# Side-chain substitutions in a minibinder against a DUF7574 domain-containing protein

The target is a DUF7574 domain-containing protein, possibly a single domain of it, with the sequence: MAAFTKYDHSTGSYKAVPGTEDFIEVDVADTGGYSWSAFGVYFSPSARRYFWLSDSGCSCYSYGEYVASIEDFENGSREDALRAAKAEVTVPTKEDRWGDYFTQDQRDRILAAIRNFDEAAAAKEATK

The starting design is an 89-residue minibinder: MKIEEIMKELFEDFIEFPEDIYVLQDAFYMYRNAPKDLKNDVEKVKFMIEITEKALKKPIKFPRVREHFERALEFLKKLLKEVEKEEGQ

Predicted structure:
Amino acid sequence: MAAFTKYDHSTGSYKAVPGTEDFIEVDVADTGGYSWSAFGVYFSPSARRYFWLSDSGCSCYSYGEYVASIEDFENGSREDALRAAKAEVTVPTKEDRWGDYFTQDQRDRILAAIRNFDEAAAAKEATK
Amino acid sequence: MKIEEIMKELFEDFIEFPEDIYVLQDAFYMYRNAPKDLKNDVEKVKFMIEITEKALKKPIKFPRVREHFERALEFLKKLLKEVEKEEGQ
Repeated sequence: MAAFTKYDHSTGSYKAVPGTEDFIEVDVADTGGYSWSAFGVYFSPSARRYFWLSDSGCSCYSYGEYVASIEDFENGSREDALRAAKAEVTVPTKEDRWGDYFTQDQRDRILAAIRNFDEAAAAKEATK
Repeated sequence: MKIEEIMKELFEDFIEFPEDIYVLQDAFYMYRNAPKDLKNDVEKVKFMIEITEKALKKPIKFPRVREHFERALEFLKKLLKEVEKEEGQ
């Protein structure tokens, strides 16, 4: 079990985002690069819901750094998460020169990860 | 004059906020990693502008990120004008 964590400038350390303490990572797709895009999907056993975050940024900013609480995530059923991933993790017909695009492998992997995520196993792991 | 010196000189008049330093750092990074098949510095700066404009078209939830790319675009457009003067564009 791994909360969603982000860098907290006031303490100089990484801190769990409130409400995400029971998040289990399903998958994260991240283009990297100067103008990166990322899409992460998580499952909350206590809420029995999927949460996801689409983010983009620059070299001076990390995925999810703006996130203040669980309310900054979209959420829904497995099918809602699949729909979101299909819409957000898109593969361009032409490559950008800097490679700041999602690959087909990343798209295939995250869709499969959402489809096949074992909620019962995740809930069992969360109880220790 | 090397483009990185032009960047530094331009940046001294451009800076308004402490975080603008990332605009300069990003410009150095983009230039040093620009595709090698670009013919000259003018074309490299045009490329840097293109990828910054592309970044602004993505979904951006944190206003500070949008502000960064907007400042970067402003800087790069000014840089293009200076580089065009030096290259005899």

The site consists of short stretches of strand and several target loops, which present Tyr34, the segment from Gly57 to Tyr61, and Asp96 to Trp98. The binder meets it with helices 2, 3 and 4 and their connecting loops. All structures and binding outcomes here are computed predictions, not measurements. Each step alters the baseline, meaning the best design so far, and is compared with it.

## 1. Lys61 and Ala72

Changing binder Lys61 to Ala and Ala72 to His leaves the rank about the same, and the baseline stays. Position 61, in a loop, trades a hydrogen bond to the backbone of target Asp72 for one from its own backbone to target Asp55. His72, in helix 4, finds no lasting partner. Gains and losses elsewhere may roughly cancel.

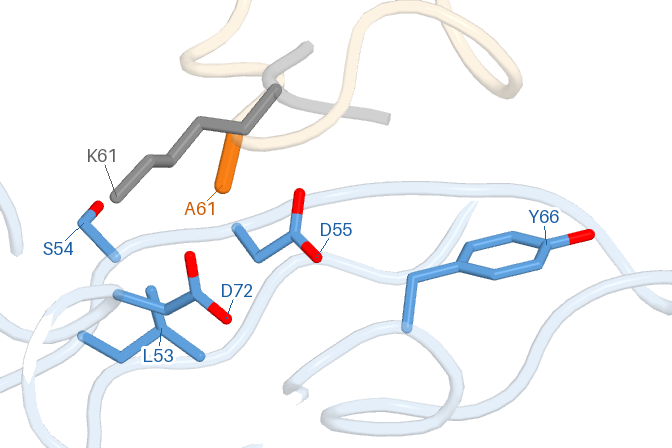
Binder Lys61 to Ala near target Asp55 and Asp72, with the old side chain gray, the new one orange and target residues blue. In every panel, a dashed line is a polar contact in that particular model; the discussion ignores those that don't recur across predictions.

## 2. Asn33 and Phe69

With Asn33 to Gln and Phe69 to Arg, the design ranks worse and is set aside. In the baseline, Asn33 of helix 2 touches target Trp98, and Phe69 of helix 4 covers target Tyr34, Ser35, Gly57 and Cys58. The variant cannot be placed reliably. A charge may suit that uncharged patch poorly, although Gln33 could also contribute.

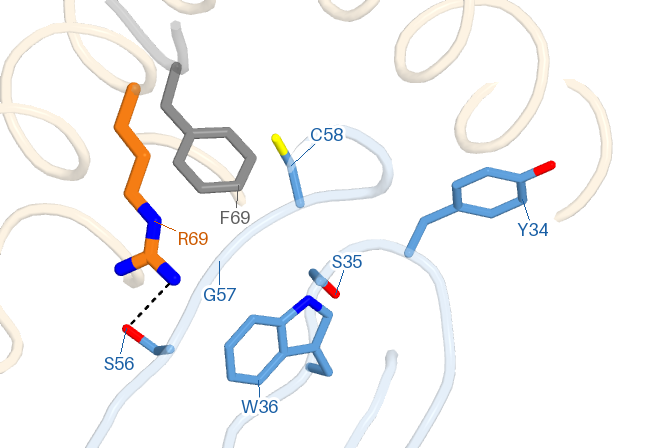
Binder Phe69 to Arg beside target Tyr34, Ser35, Gly57 and Cys58.

## 3. Pro35, Lys61 and His68

The combination of Pro35 to Leu, Lys61 to Arg and His68 to Leu is far inferior by the score and is dropped. The original residues meet target Arg97, the Asp72 backbone and Cys58, respectively. Losing proline may loosen its loop, but the variant's position is too uncertain to reveal a cause.

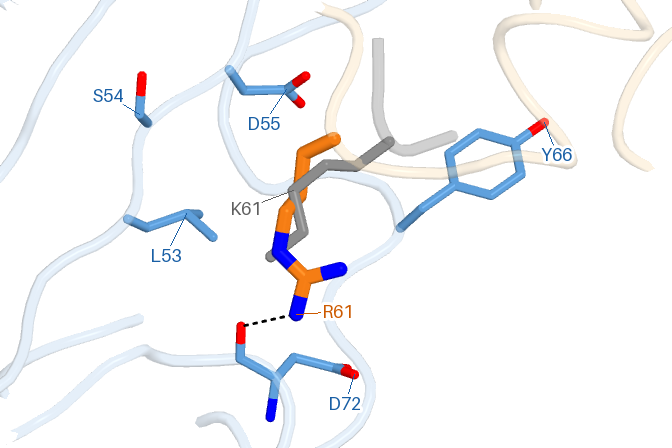
Binder Lys61 to Arg near target Asp55, Tyr66 and Asp72.

## 4. Met30, Lys61 and Phe69

Met30 to Gln, Lys61 to Leu and Phe69 to Asp together rank far worse, leaving the baseline unchanged. No dependable arrangement is predicted. Met30, in helix 2, had lain against target Tyr34 and Trp98, so both it and Phe69 give up nonpolar contact around Tyr34 for polar groups. That is a plausible cost, though inseparable from the change at position 61.

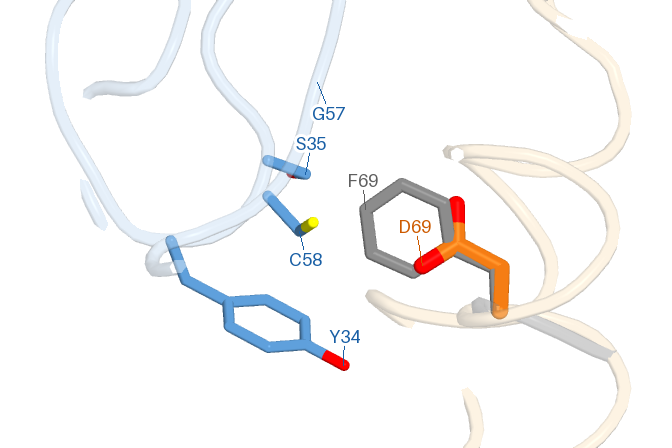
Binder Phe69 to Asp, laid onto the earlier pose, with target Tyr34, Ser35, Gly57 and Cys58.

## 5. Phe47

Substituting Phe47 to Met ranks better and gives a new baseline. In helix 3, the phenylalanine touched target Arg97 and Trp98, whereas methionine touches only Trp98. Binder Pro35 and Leu38 now reach that tryptophan as Asn33 leaves it, and binder Asp26 gains a hydrogen bond to target Tyr34. A flexible nonpolar chain probably lets its neighbours fit around the indole ring more easily.

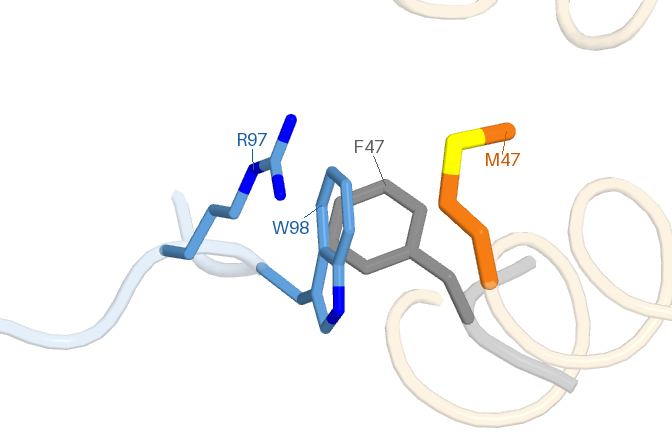
Binder Phe47 to Met beside target Arg97 and Trp98.

## 6. Ala55

Ala55 to Gly makes no appreciable difference to the score and is not retained. Either residue, in helix 3, only grazes target Ser35. Hydrogen bonds from binder Asp26 to target Tyr34 and from binder Lys58 to the target Asp100 backbone disappear at little apparent cost.

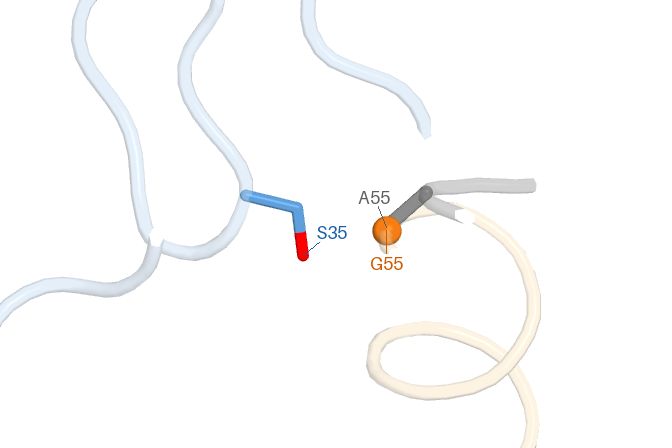
Binder Ala55 to Gly next to target Ser35.

## 7. Pro35, Lys58 and Lys61

A variant carrying Pro35 to Lys, Lys58 to Arg and Lys61 to Arg ranks far worse and is discarded. Lys35 scarcely reaches target Trp98, while Arg58 lacks the lysine's hydrogen bond to the target Ser35 backbone. Binder Leu38 also leaves Trp98, and binder Asp37 loses its salt bridge with target Arg97. These losses seem to outweigh a new salt bridge from Arg61 to target Glu74.

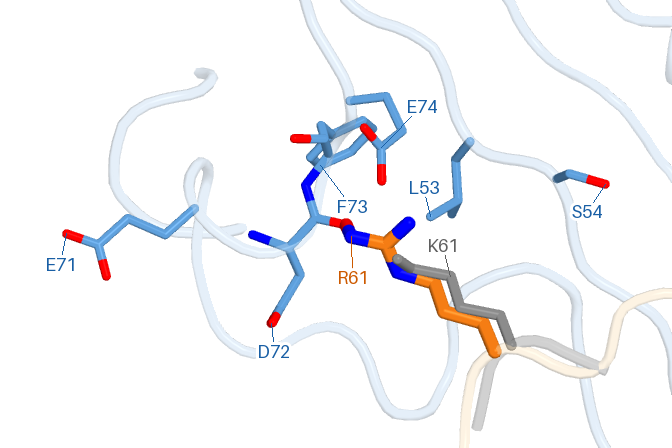
Binder Lys61 to Arg near target Leu53, Asp72 and Glu74.

## 8. Asp26, Asp37 and Ile60

Introducing Asp26 to Arg, Asp37 to Asn and Ile60 to Glu gives a far inferior score, so the baseline stands. Asp26, in helix 2, had hydrogen-bonded to target Tyr34 and Ser59, Asp37 had paired with target Arg97, and Ile60 had only brushed target Ser56. Removing both acids may matter most, but the model offers no trustworthy placement to support this.

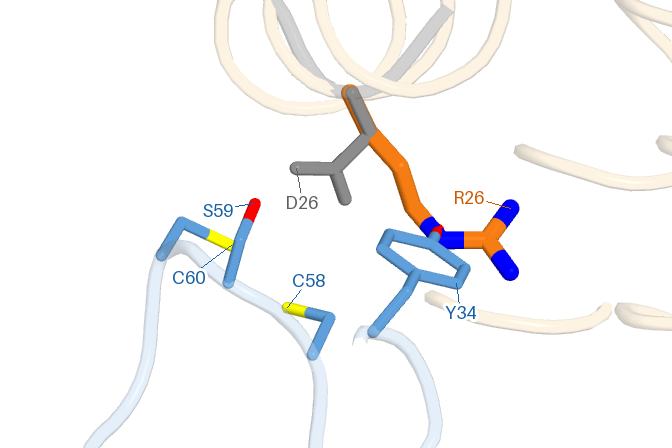
Binder Asp26 to Arg, laid onto the earlier pose, with target Tyr34, Cys58, Ser59 and Cys60.

## 9. Ala55, Phe62 and Phe69

When Ala55 to Pro, Phe62 to Leu and Phe69 to Arg are combined, the design ranks far worse and is not kept. Its orientation on the target is unresolved. Proline could distort helix 3, and leucine replaces a loop aromatic that rested on target Asp55, Tyr66 and Val67. Arg69 again accompanies a decline, though never as the only substitution.

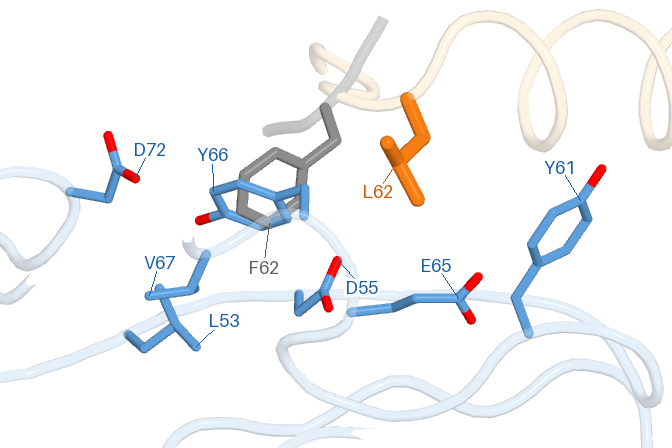
Binder Phe62 to Leu near target Asp55, Tyr66 and Val67.

## 10. Lys46, Ala55 and Phe62

Lys46 to Glu, Ala55 to Gly and Phe62 to Met together rank far better, and all three enter the baseline. The binder shifts on the target, with Met62 lying against target Tyr61 and Tyr66. Binder Thr52 takes over from Asp26 in hydrogen-bonding to target Tyr34. Binder Lys54 exchanges its salt bridge with target Asp96 for hydrogen bonds to target Tyr101 and the Trp98 backbone.

Position 46, in helix 3, has no persistent target contact before or after, and Gly55 alone was neutral in step 6. Methionine adapting to the tyrosines is therefore an attractive explanation, but the charge reversal or the combination could be responsible.

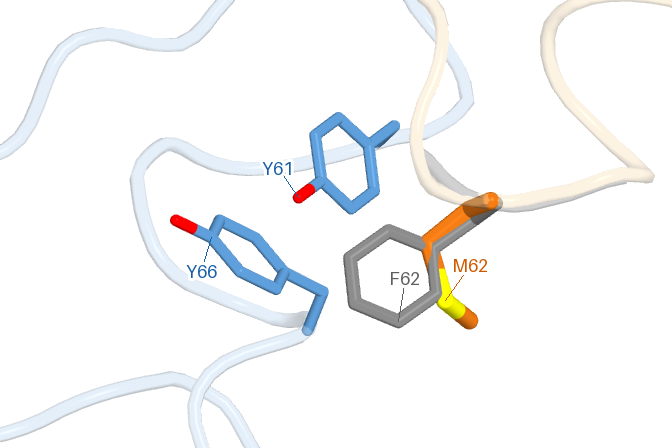
Binder Phe62 to Met with target Tyr61 and Tyr66, the old binder laid onto the new pose.

## 11. Ala72 and Glu74

The score is essentially unchanged by Ala72 to Arg with Glu74 to Lys, and neither is carried forward. Arg72 reaches further than alanine, hydrogen-bonding to target Ser35 and the Tyr34 backbone, while position 74 stays out of steady contact. Binder Ile51, Thr52 and Phe69 lose their contacts with Tyr34, so the new interactions appear to replace existing ones.

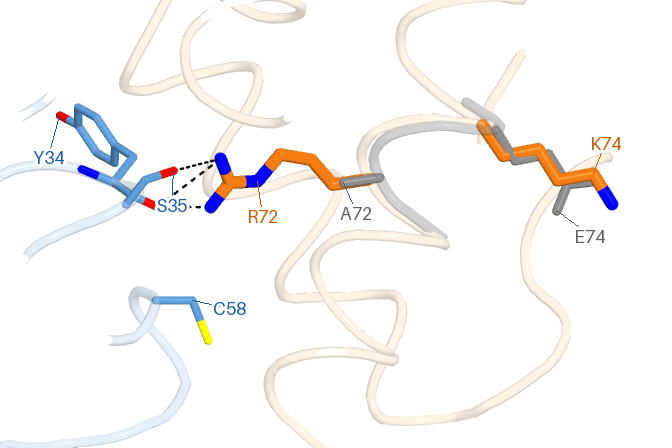
Binder Ala72 to Arg and Glu74 to Lys, with target Tyr34, Ser35 and Cys58.

## 12. Leu38 and Val65

Making Leu38 to Tyr and Val65 to Trp yields a far inferior design by the score, and the baseline holds. Tyr38 still meets target Trp98, and Trp65, in helix 4, still meets target Gly57, Cys58 and Tyr61. Binder Lys54 loses its bond to the Trp98 backbone. Crowding by the larger rings is possible, but the contacts do little to explain the drop.

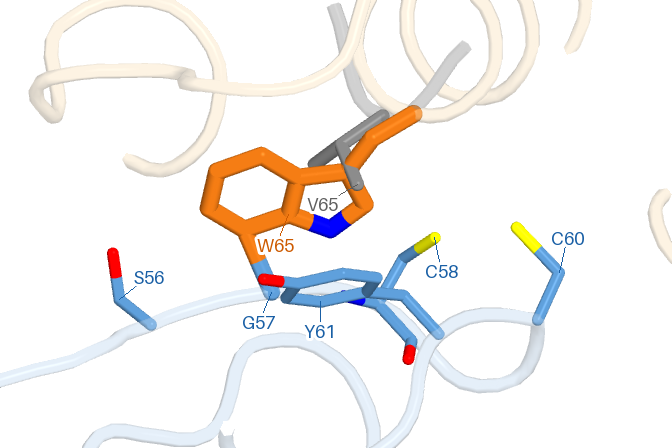
Binder Val65 to Trp against target Gly57, Cys58 and Tyr61.

## 13. Gln25 and Ile51

With Gln25 to Asp and Ile51 to Met, the design is superior by the score and becomes the baseline. Position 25, in helix 2, has no stable target partner either way. Met51, in helix 3, spans target Tyr34 and Trp98 as isoleucine did. Binder Lys54 moves from the Trp98 backbone back to target Asp96, and binder Lys58 regains the target Asp100 backbone. An unbranched chain may fit these rings better, although Asp25 could act indirectly.

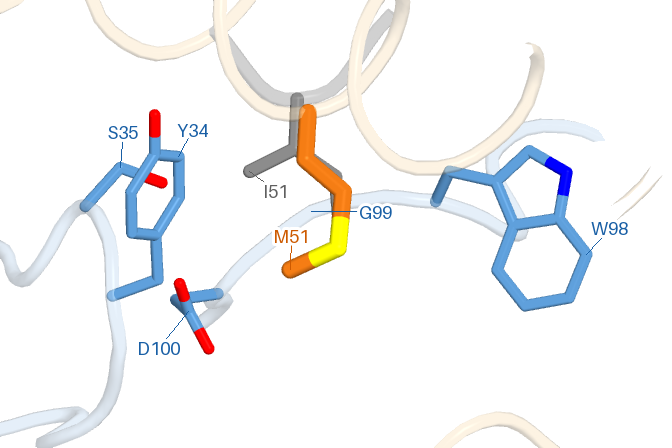
Binder Ile51 to Met with target Tyr34 and Trp98.

## 14. Glu50 and Leu76

Glu50 to Phe paired with Leu76 to Val ranks worse and is left behind. Phe50, in helix 3, touches target Trp98 just as glutamate did, and position 76, in helix 4, has no regular target contact. Binder Pro35 loses Trp98, Asp37 loses target Arg97, and Lys58 loses the target Asp100 backbone. The added ring may disturb this region, or the smaller valine may alter the binder's own packing.

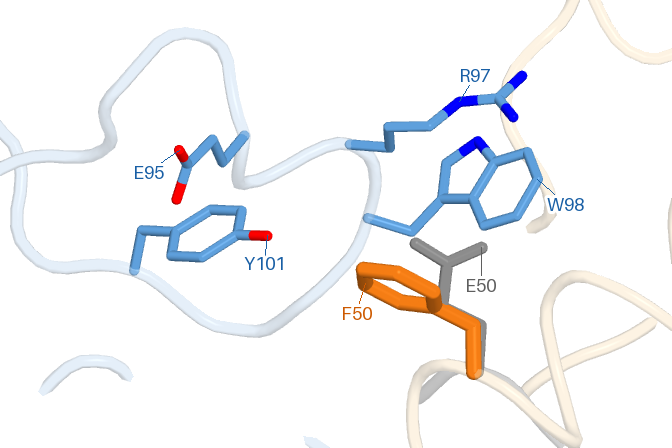
Binder Glu50 to Phe near target Arg97, Trp98 and Tyr101.

## 15. Val65

On its own, Val65 to Asn ranks far worse, so valine is retained. Asparagine keeps target Gly57 and Tyr61 but loses Cys58. Nearby, binder Met62 parts from target Tyr61, and hydrogen bonds from binder Pro59 to target Ser56 and binder Arg64 to target His9 vanish. A polar amide is probably costly to bury here. Read alongside step 12, this suggests a preference for a compact nonpolar residue.

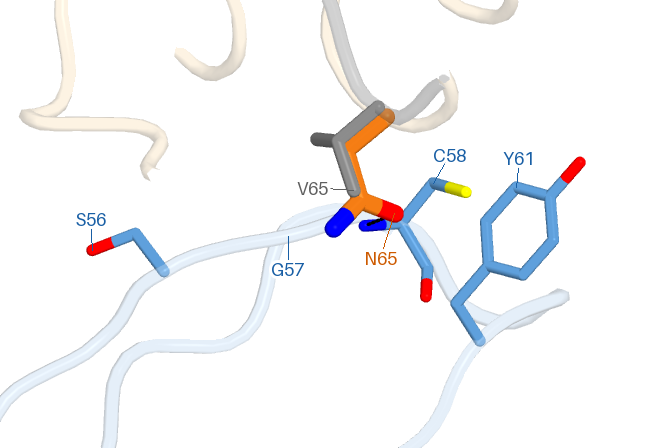
Binder Val65 to Asn against target Gly57, Cys58 and Tyr61.

## 16. Lys58 and Leu76

The pair Lys58 to Arg and Leu76 to Ile is inferior by the score and is not adopted. Arginine keeps the hydrogen bond to the target Ser35 backbone but swaps target Ser37 and the Asp100 backbone for the backbones of Trp36 and Gly57. Ile76 makes only glancing contact with target Tyr34. Lysine's smaller charged tip may suit this polar site better, although both variants that replace Leu76 also decline.

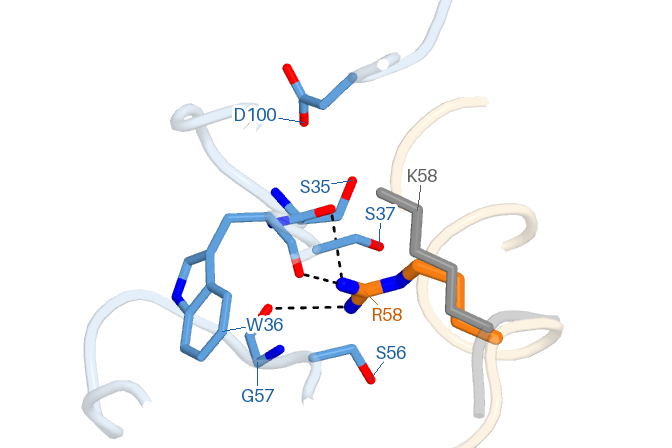
Binder Lys58 to Arg among target Ser35, Trp36, Ser37, Gly57 and Asp100.

## 17. Asp26 and Pro59

Changing Asp26 to Glu and Pro59 to Glu ranks worse, and the baseline remains. Glu26 preserves the contacts with target Tyr34 and Ser59 and adds a hydrogen bond to the Ser59 backbone. Glu59 preserves the backbone bond to target Ser56. The contacts do not account for the decline, which might reflect a more flexible binder loop.

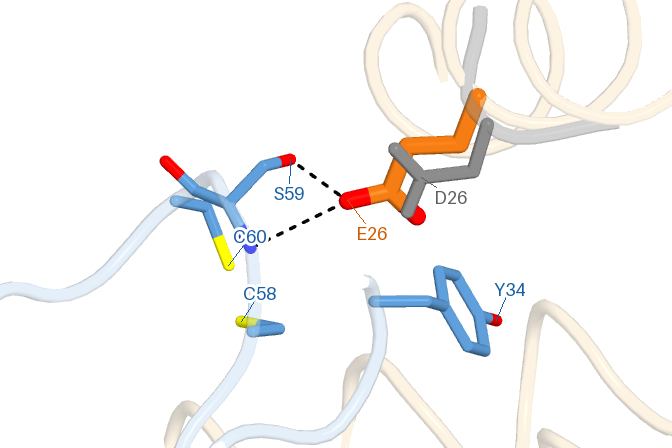
Binder Asp26 to Glu near target Tyr34, Cys58, Ser59 and Cys60.

## The resulting design and what the target favors

The best design is the baseline from step 13: MKIEEIMKELFEDFIEFPEDIYVLDDAFYMYRNAPKDLKNDVEKVEMMIEMTEKGLKKPIKMPRVREHFERALEFLKKLLKEVEKEEGQ

It carries Gln25 to Asp, Lys46 to Glu, Phe47 to Met, Ile51 to Met, Ala55 to Gly and Phe62 to Met. It ranks far better than the start, and its interface is predicted with confidence.

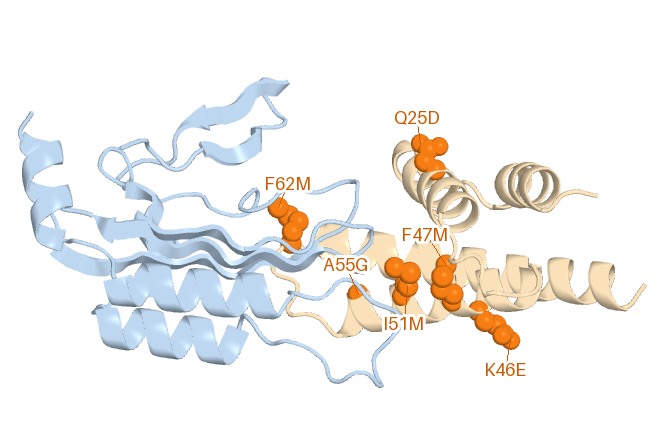
The whole final complex, with the target pale blue, the binder pale orange and side chains that differ from the start as orange spheres.

The predictions favor flexible nonpolar side chains against the target's exposed rings. Binder Met47, Met51, Pro35 and Leu38 surround target Trp98, and binder Met62 meets target Tyr61 and Tyr66. Of these methionines, only Met47 has a benefit shown in isolation. Over target Gly57 and Cys58, the predictions favor a small hydrophobic residue at binder position 65 and keeping the Phe69 ring, which also reaches target Tyr34.

Polar contacts border this core. Binder Lys58 bonds to target Ser35, Ser37 and Asp100, binder Asp26 to target Ser59, and binder Thr52 to target Tyr34. Salt bridges join binder Asp37, Lys54 and Arg64 to target Arg97, Asp96 and Glu65, respectively.

The clearest thing to avoid is a polar residue such as asparagine at binder position 65. Evidence from combined substitutions also argues against charge at 69, arginine at 58, added aromatic bulk at 38, 50 or 65, and replacing Pro35, Pro59 or Leu76. Extra hydrogen bonds alone are no assurance of stronger predicted binding.